The target is the ubiquinone/menaquinone biosynthesis methyltransferase UbiE from Bacillus, shown here as what may be one domain of it.

Target sequence: MEEEDIQKGYFDIIYSIYALGWTSNLGKTVEFIYSYLKPGESFIFSWEHPVYSNLQYGTEEVAIKSSYHEETSITFETFKGENVQAILYKRKISTYINELNRAGFIIERIEEPEPSSSFDGELAEPSTKYYSLYKARVVPTTFIIKARKQIVL
Starting binder, 66 residues: MNDLILFVIKKKGEDDLKVFVKIVQDVEELAAKSDGYELSFLIDEDEILKIMKKHGIKNVYRIRLR

Computed backbone of the complex, before any changes:
């Protein structure tokens, strides 16, 4: 049961894991999510932390390469092994918060977790890998927002 | 057709946010084993579903938004 005829106001909890950055119209997507939640219930999602997204690739240095202020897009000509164009949208955390608020969500919590102790079995040595413990221990890789659909009487 | 969101219906747990954080950590660990540079690009939806089930999440719906 994965698509058509999903009732509005049906879900007790909605999770989204690393999905919202692929949406061309975040506001519309958030409105759809809002409409499917029962009043008083929560939407919880994760995306890559935008500070981490602006780190320099291919270096051992933990360095900022691009501007957090610029909400750009990146076009890929192949997506998950298929010849299908995909567009990744860079957004500030404030953009996510403001779209959630506009749709009627109450922001209850933001988490910026430290990497798990099982994150990559390597020691925290300098690395050219993009996802390395060396970088992740000083710049969060992800942010998580918990937002609740307000009960309106 | 690239707007993909995982939707979950589950029995309410005591600490839904804590469970979600653990799921995300498992997803990050899986992606960090690759040489890629975008977690969301590297993540297979079916692997995410397996991780959710490992953490006791049942009655999971997948909804594609466009």
């Amino acid at each position: 049961m994965e698509e058509e005829d999903i009732q509005k106001g049906y879900f007790d909890i909605i999770y989204s894991i690393y999905a919202l950055g692929w949406t061309s119209n975040l506001g519309k997507t958030v409105e759809f999510i809002y409409s499917y939640l029962k009043p008083g219930e929560s939407f919880i999602f994760s995306w890559e932390h935008p500070v981490y997204s602006n780190l320099q690739y291919g270096t051992e240095e933990v360095a900022i390469k691009s501007s957090y202020h610029e909400e750009t897009s990146i076009t890929f000509e192949t997506f998950k092994g298929e010849n299908v164009q995909a567009i990744l949208y860079k957004r500030k955390i404030s953009t996510y918060i403001n779209e959630l608020n506009r749709a009627g969500f109450i922001i209850e919590r933001i988490e910026e977790p430290e990497p798990s102790s099982s994150f990559d079995g390597e020691l925290a040595e300098p690395s050219t890998k993009y996802y390395s413990l060396y970088k992740a221990r000083v710049v969060p890789t992800t942010f998580i927002i918990k937002a609740r659909k307000q009960i309106v009487l | 057709m690239n707007d993909l969101i995982l939707f979950v219906i589950k029995k309410k747990g005591e600490d839904d946010l804590k469970v979600f954080v653990k799921i995300v950590q498992d997803v990050e660990e899986l992606a960090a084993k690759s040489d890629g540079y975008e977690l969301s690009f590297l993540i297979d939806e079916d692997e995410i579903l397996k991780i959710m089930k490992k953490h006791g999440i049942k009655n999971v719906y997948r909804i594609r938004l466009r």

Structures and outcomes alike are computed here, not measured: they are likely but unverified predictions of a structural model.

The first candidate is built on the starting design, which serves as the incumbent, and carries four substitutions: L4F, F20L, Y37V and E38I. In the binder, L4 sits in a loop and only grazes the target's A19. F20, on helix 1, is buried against the target's Y15, I17, I44, F45, S46 and I144. Y37, in a loop, lies on Y57, F76 and Y130, while its neighbor E38 rests on L88 but sits near E48, a like charge. Predicted binding is reduced, and the incumbent stays. L20 keeps all its neighbors except S46, and I38 trades the charge clash for contact with F76. V37, though, only skims Y130 and Y131; its small side chain no longer reaches Y57, which may contribute, but four changes came together.

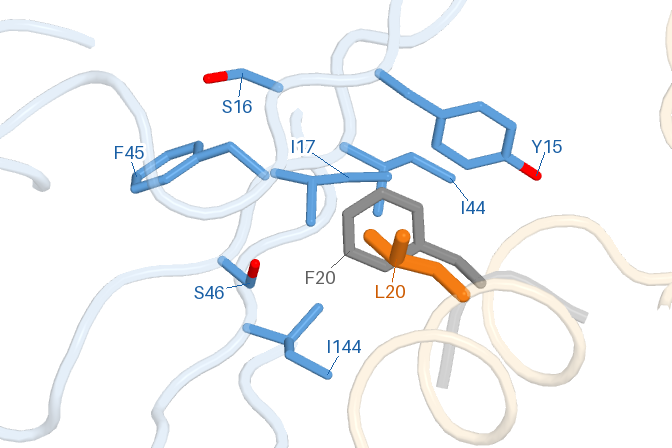
Close-up of F20L, with the old side chain in gray, the new one in orange and the target's Y15, S16, I17, I44, F45, S46 and I144 in blue. Only one of the repeated predictions is pictured each time, with dashes for its possible hydrogen bonds; only those that persist from model to model count as bonds in the text.

The next candidate makes D3N and V8L. D3, in a loop, has no steady partner on the target, and V8, on strand 1, lies only lightly against F11, I13, I14 and Y15. The predicted effect is positive, and this candidate becomes the incumbent. N3 now rests on F79, and L8 settles firmly against F11, I14 and Y36. The likely reason is that leucine offers more hydrophobic surface than valine, though D3N came with it.

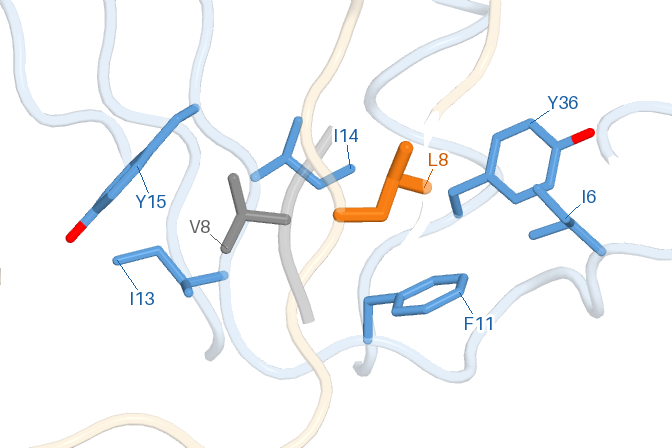
Close-up of V8L, with the target's I6, F11, I13, I14, Y15 and Y36.

F7H, E29D and Y37R come next. F7, on strand 1, pairs backbone to backbone with the target's Y15 and also covers it with its ring. E29, on helix 1, hydrogen-bonds to S118, and Y37 lies on Y57 and F76. Predicted binding is unchanged, so the substitutions are dropped. H7 keeps the backbone pairing but not the ring contact, D29 hydrogen-bonds to both S116 and S118, and R37 holds on to Y57 alone. Aspartate keeps the acidic group of glutamate, which may be why position 29 adapts.

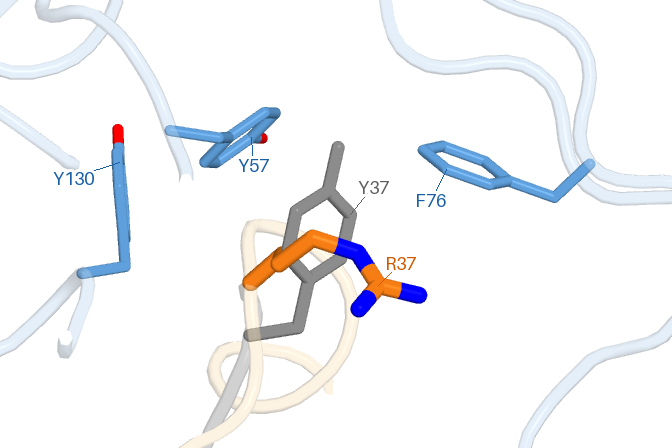
Close-up of Y37R, with the target's Y57, F76 and Y130.

Four substitutions follow: L4R, K10P, E28Q and E38Y. L4 touches A19. K10, in a loop, forms a salt bridge with D12 and hydrogen-bonds to the backbone of Y10, but lies near the like-charged K38. E28, on helix 1, hydrogen-bonds to Y18 and T141, and E38 still faces E48. Predicted affinity rises, and the candidate is carried forward. R4 reaches W22, P10 lies on Y10 and F11, Q28 adds a hydrogen bond to T142, and Y38 covers F76 and L88. Swapping a like-charge encounter for aromatic contact at position 38 plausibly helps, but no single change can be credited.

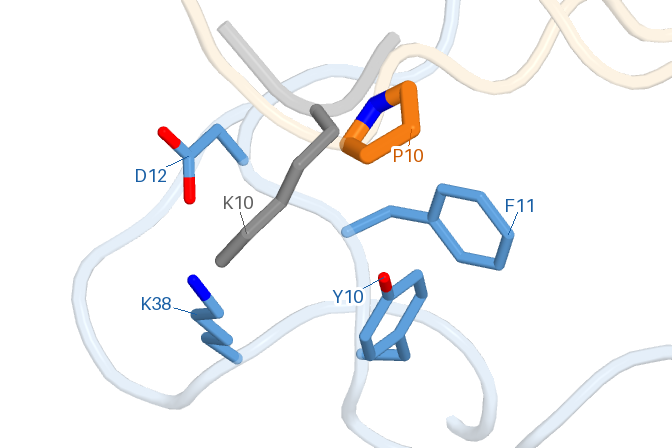
Close-up of K10P, with the target's Y10, F11, D12 and K38.

The next candidate has I9V, K12Y, A31I and L42Y. I9, on strand 1, pairs through its backbone with D12 and I13. K12, in the following loop, forms a salt bridge with E41 and a backbone hydrogen bond to D12. A31, on helix 1, and L42, in a loop, have no steady partners. Predicted binding is weaker, and the incumbent holds. V9 keeps the pairing with I13 only, Y12 and Y42 touch nothing steadily, and I31 meets Y131. Losing a positive charge beside D12 and E41 may be costly, although the binder's K11 picks up a salt bridge with E41.

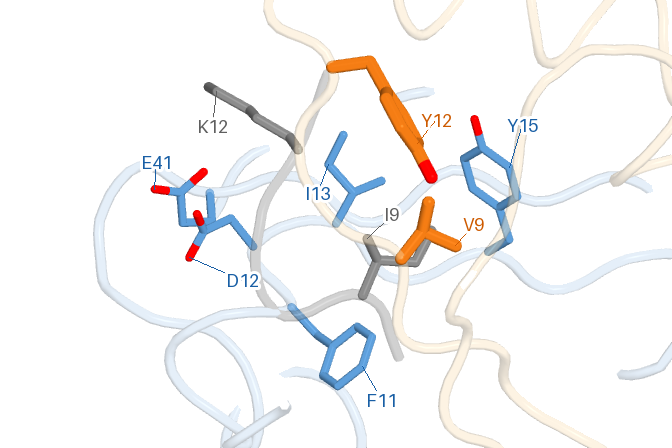
Close-up of I9V and K12Y, with the target's F11, D12, I13, Y15 and E41.

E29R and G36V are tried together. E29 hydrogen-bonds to S118 and lies against it; G36, in the loop after helix 1, comes only close to Y130 and Y131. Predicted binding is sharply reduced, and both are discarded. The binder takes up a different pose, in which neither new side chain has a steady partner. The lost hydrogen bond to S118 is the plainest difference, but the contacts do not show which substitution is responsible.

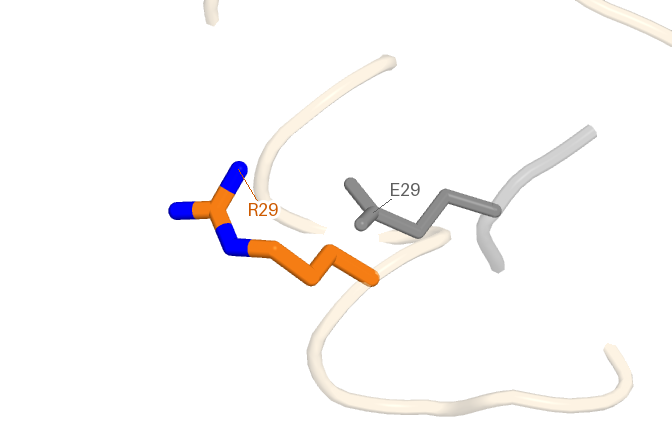
Close-up of E29R, with the old binder laid onto the new pose and no target residue close enough to be drawn.

F20L returns, now with D35N and I63F. F20 still fills the hydrophobic patch around Y15, I44, F45 and I144. D35, in a loop, hovers near K129, and I63, on strand 2, sits on I6, F32 and Y36. The model sees no real change in predicted binding, and the incumbent stays. L20 keeps Y15, I44, F45 and I144, N35 stays near K129, and F63 loses only Y36. Leucine is probably still large and greasy enough for this patch.

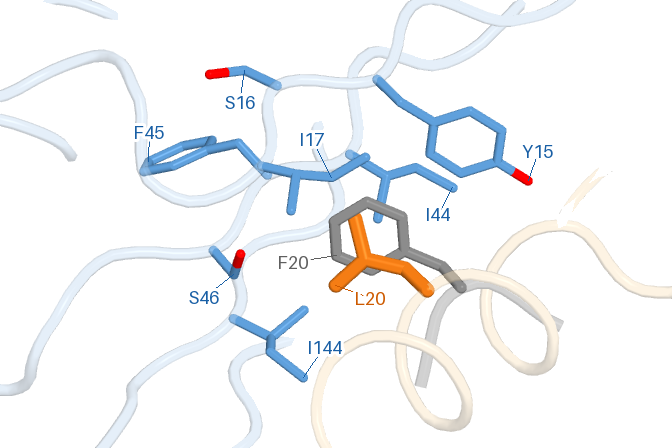
Close-up of F20L, with the target's Y15, S16, I17, I44, F45, S46 and I144.

The next set is Y38N, M52I and R62N. Y38 covers F76 and L88, M52, on helix 2, touches Y15, and R62, on strand 2, just reaches I6. Predicted affinity neither rises nor falls, so nothing is kept. N38 merely approaches E48 and L88, I52 shifts to I17, and N62 stays near I6. New contacts elsewhere, from N2 to W22 and from Q25 to S116, may offset the thinner contact at 38.

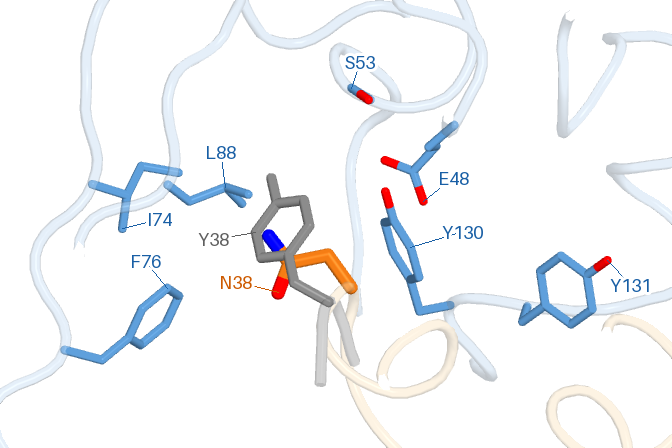
Close-up of Y38N, with E48, S53, I74, F76, L88, Y130 and Y131 drawn.

P10K and L42S are next. P10 lies on the target's Y10 and F11; L42 has no steady partner. Predicted binding is unchanged, and the incumbent remains. K10 keeps both of P10's neighbors, and S42 is as idle as the leucine was. A side chain without a partner can probably turn polar at little cost.

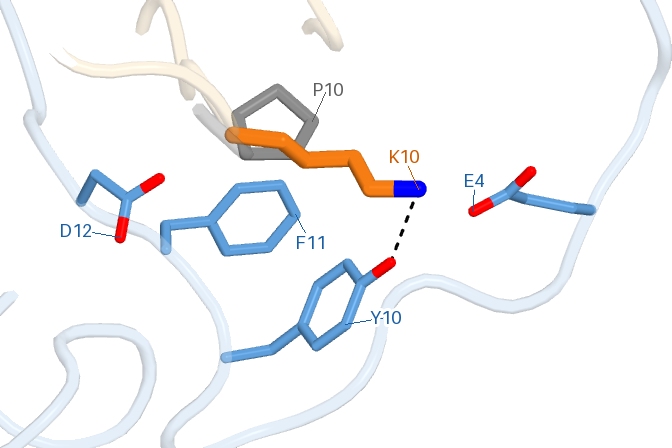
Close-up of P10K, with the target's E4, Y10, F11 and D12.

A candidate with L39M, F41Y and I63P follows. In this model of the incumbent, L39 and F41, both in loops, lack steady contacts, while I63 sits on I6, F32 and Y36. The predicted effect is strongly negative, and the substitutions are rejected. Yet M39 gains Y18 and Y131, Y41 gains W22, F76, F79 and K80, and P63 loses only Y36. The contacts therefore do not explain the drop; proline's poor fit within a strand is a plausible suspect.

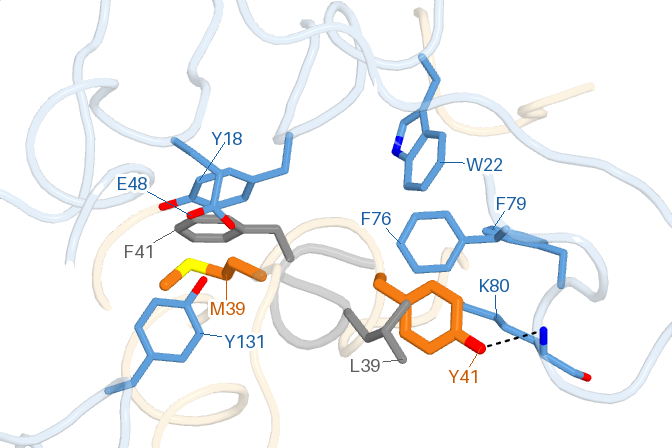
Close-up of L39M and F41Y, with the old binder laid onto the new pose and the target's Y18, W22, E48, F76, F79, K80 and Y131.

N3D, S34E, Y38E and I63L are combined next. N3 hovers near Y18, A19, W22 and F79. S34, late in helix 1, makes a backbone hydrogen bond to K129, Y38 covers F76 and L88, and I63 keeps its three hydrophobic neighbors. Predicted binding holds level, and the incumbent is retained. D3 rests on W22, E34 loses its contact, E38 only nears Y131, and L63 adds E3 to I6, F32 and Y36. Leucine, the same size as isoleucine, appears to suit position 63, perhaps balancing losses elsewhere.

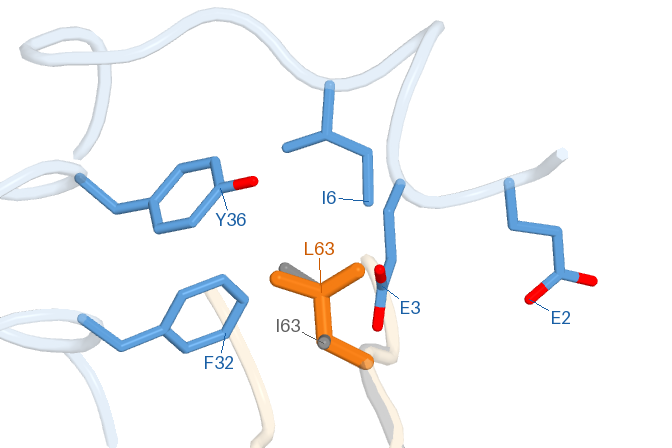
Close-up of I63L, with the target's E2, E3, I6, F32 and Y36.

F20A, I23T, E29D and F41L make the next candidate. F20 occupies its hydrophobic patch, I23, one turn along helix 1, brushes Y15 and I17, E29 bonds to S118, and F41 has no steady partner. Predicted binding falls far below the incumbent, which stays. The pose shifts: A20, T23 and D29 are left without steady contacts, and L41 only approaches I144. Alanine is probably too small to fill the space around I44 and I144, though the other changes may share the blame.

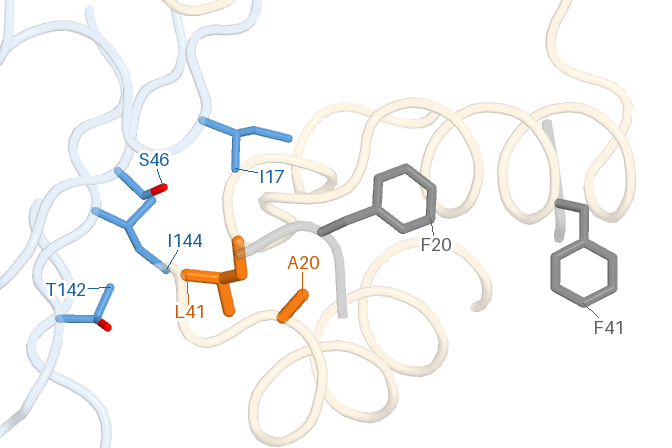
Close-up of F20A and F41L, with the old binder laid onto the new pose and the target's I17, S46, T142 and I144.

P10K reappears with S40P. P10 rests on Y10 and F11, and S40, in a loop, touches nothing steadily. The predicted effect is neutral, and neither is adopted. K10 forms a salt bridge with D12 but sits near K38, so attraction and repulsion may roughly cancel. P40 gains Y18 and Y131, while Q28 and E29 lose hydrogen bonds to Y18 and S118.

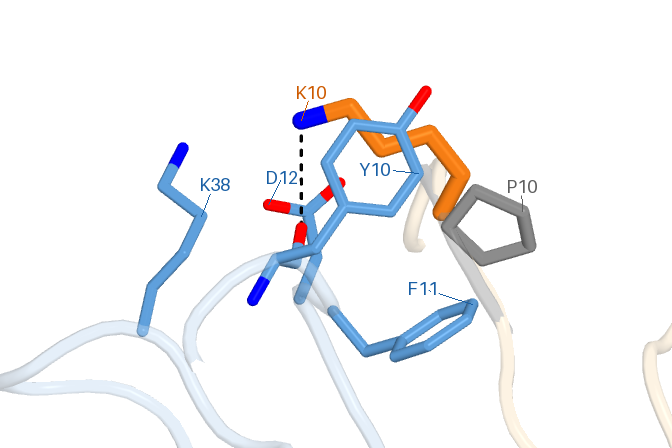
Close-up of P10K, with the target's Y10, F11, D12 and K38.

The next candidate joins G36P, L42S and I63L. G36 is only near Y130 and Y131, L42 is idle, and I63 lies on I6, F32 and Y36. Predicted binding is improved, and this becomes the incumbent. P36 now rests on Y131, S42 stays idle, and L63 adds E3. Proline may stiffen the loop after helix 1. L42S and I63L had each appeared in a neutral candidate, which points toward G36P without isolating it.

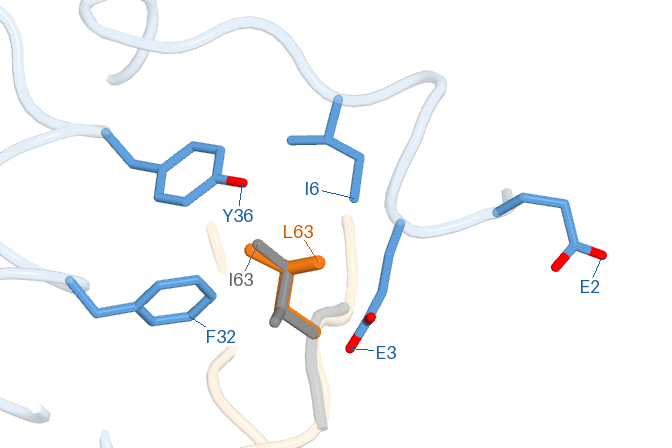
Close-up of I63L, with E2, E3, I6, F32 and Y36 of the target.

L6V, D16M, Q25I and L39I are tested against this new incumbent. L6, on strand 1, packs against I14, F32 and I33. D16, on helix 1, lies on I13 and I44 and makes a backbone hydrogen bond to Y15. Q25 touches S116, and L39 touches Y18, E48 and Y131, with a backbone hydrogen bond to E48. Predicted affinity is essentially unaltered, and the incumbent stands. V6 keeps I14 but loses F32 and I33, M16 and I39 keep their backbone bonds, and I25 stays on S116. Those bonds do not depend on side-chain identity, which may explain the tolerance.

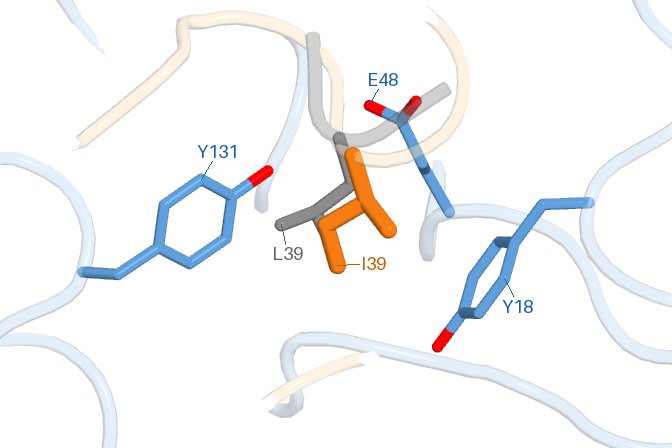
Close-up of L39I, with the target's Y18, E48 and Y131.

P10K is now combined with F41L and L65I. P10 lies on Y10 and F11, F41 on W22, F76 and F79, and L65, in the loop near the C-terminus, on T23, T29 and F32. Predicted binding does not move, and the incumbent is kept. K10 stays on Y10 near K38, while L41 and I65 retain all their neighbors. These are hydrophobic-for-hydrophobic exchanges, which probably explains the small effect.

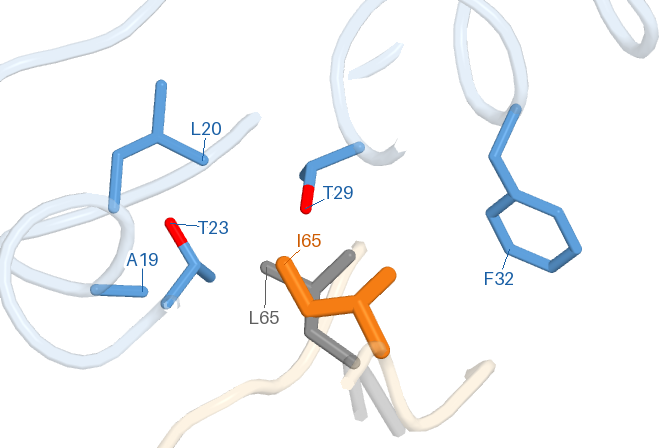
Close-up of L65I, with the target's A19, L20, T23, T29 and F32.

Another candidate pairs P10K and L65I with A31G. P10 and L65 have the contacts just described; A31, on helix 1, has no steady partner. Predicted binding is reduced, and the substitutions are dropped. K10 again bridges to D12 near K38, I65 keeps its neighbors, and G31 only approaches Y131. Since P10K and L65I had shared a neutral candidate, A31G is the likelier cause; glycine tends to loosen helices.

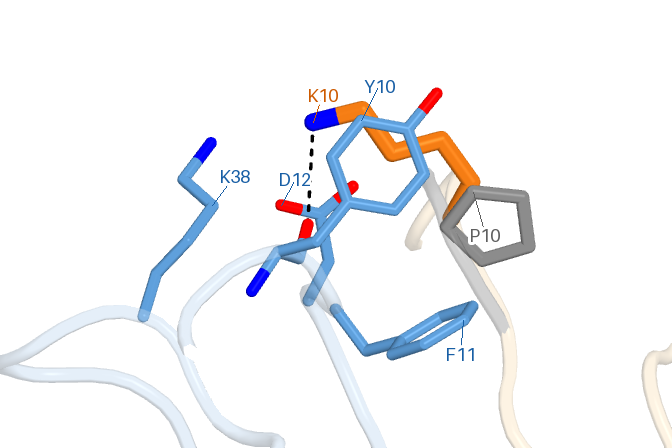
Close-up of P10K, with the target's Y10, F11, D12 and K38.

The best design overall is the one that introduced G36P, L42S and I63L on top of D3N, V8L, L4R, K10P, E28Q and E38Y. Its predicted binding is far stronger than that of the starting design.

Final binder: MNNRILFLIPKKGEDDLKVFVKIVQDVQELAAKSDPYYLSFSIDEDEILKIMKKHGIKNVYRLRLR

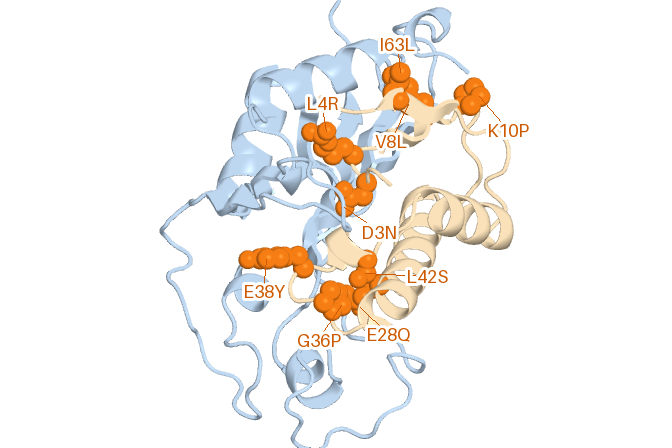
The whole final complex, with the target in pale blue, the binder in pale orange and the side chains that differ from the start as orange spheres.

For this target, the predictions favor a binder with a hydrophobic core and a polar rim. At position 20, in the middle of helix 1, a large hydrophobic side chain should fill the patch formed by Y15, I17, I44, F45 and I144: phenylalanine serves, leucine looks tolerable, and alanine appears only in a sharply weakened candidate. Strand 1 pairs with the target through the backbones of F7 and I9, while L6 and L8 cover I14 and its neighbors. On strand 2, position 63 wants a hydrophobic residue against I6 and F32, and proline there is best avoided.

Along the rim, Q28 and E29 suit the hydroxyl-bearing residues Y18, T141, T142, S116 and S118. Aspartate at 29 gives mixed results, and arginine there accompanies a lost pose. A lysine at 12, between D12 and E41, looks worth keeping. Position 10 accepts proline or lysine about equally.

In the loop after helix 1, proline at 36 looks promising and valine risky, though neither was tried alone. An aromatic at 38 covers F76 and L88 and arrived with a gain, yet asparagine and glutamate there were neutral in combination, so it is helpful at most, not essential. F41 can become leucine without predicted loss. A31 is best left alone, since both a larger and a smaller replacement appeared in weakened candidates.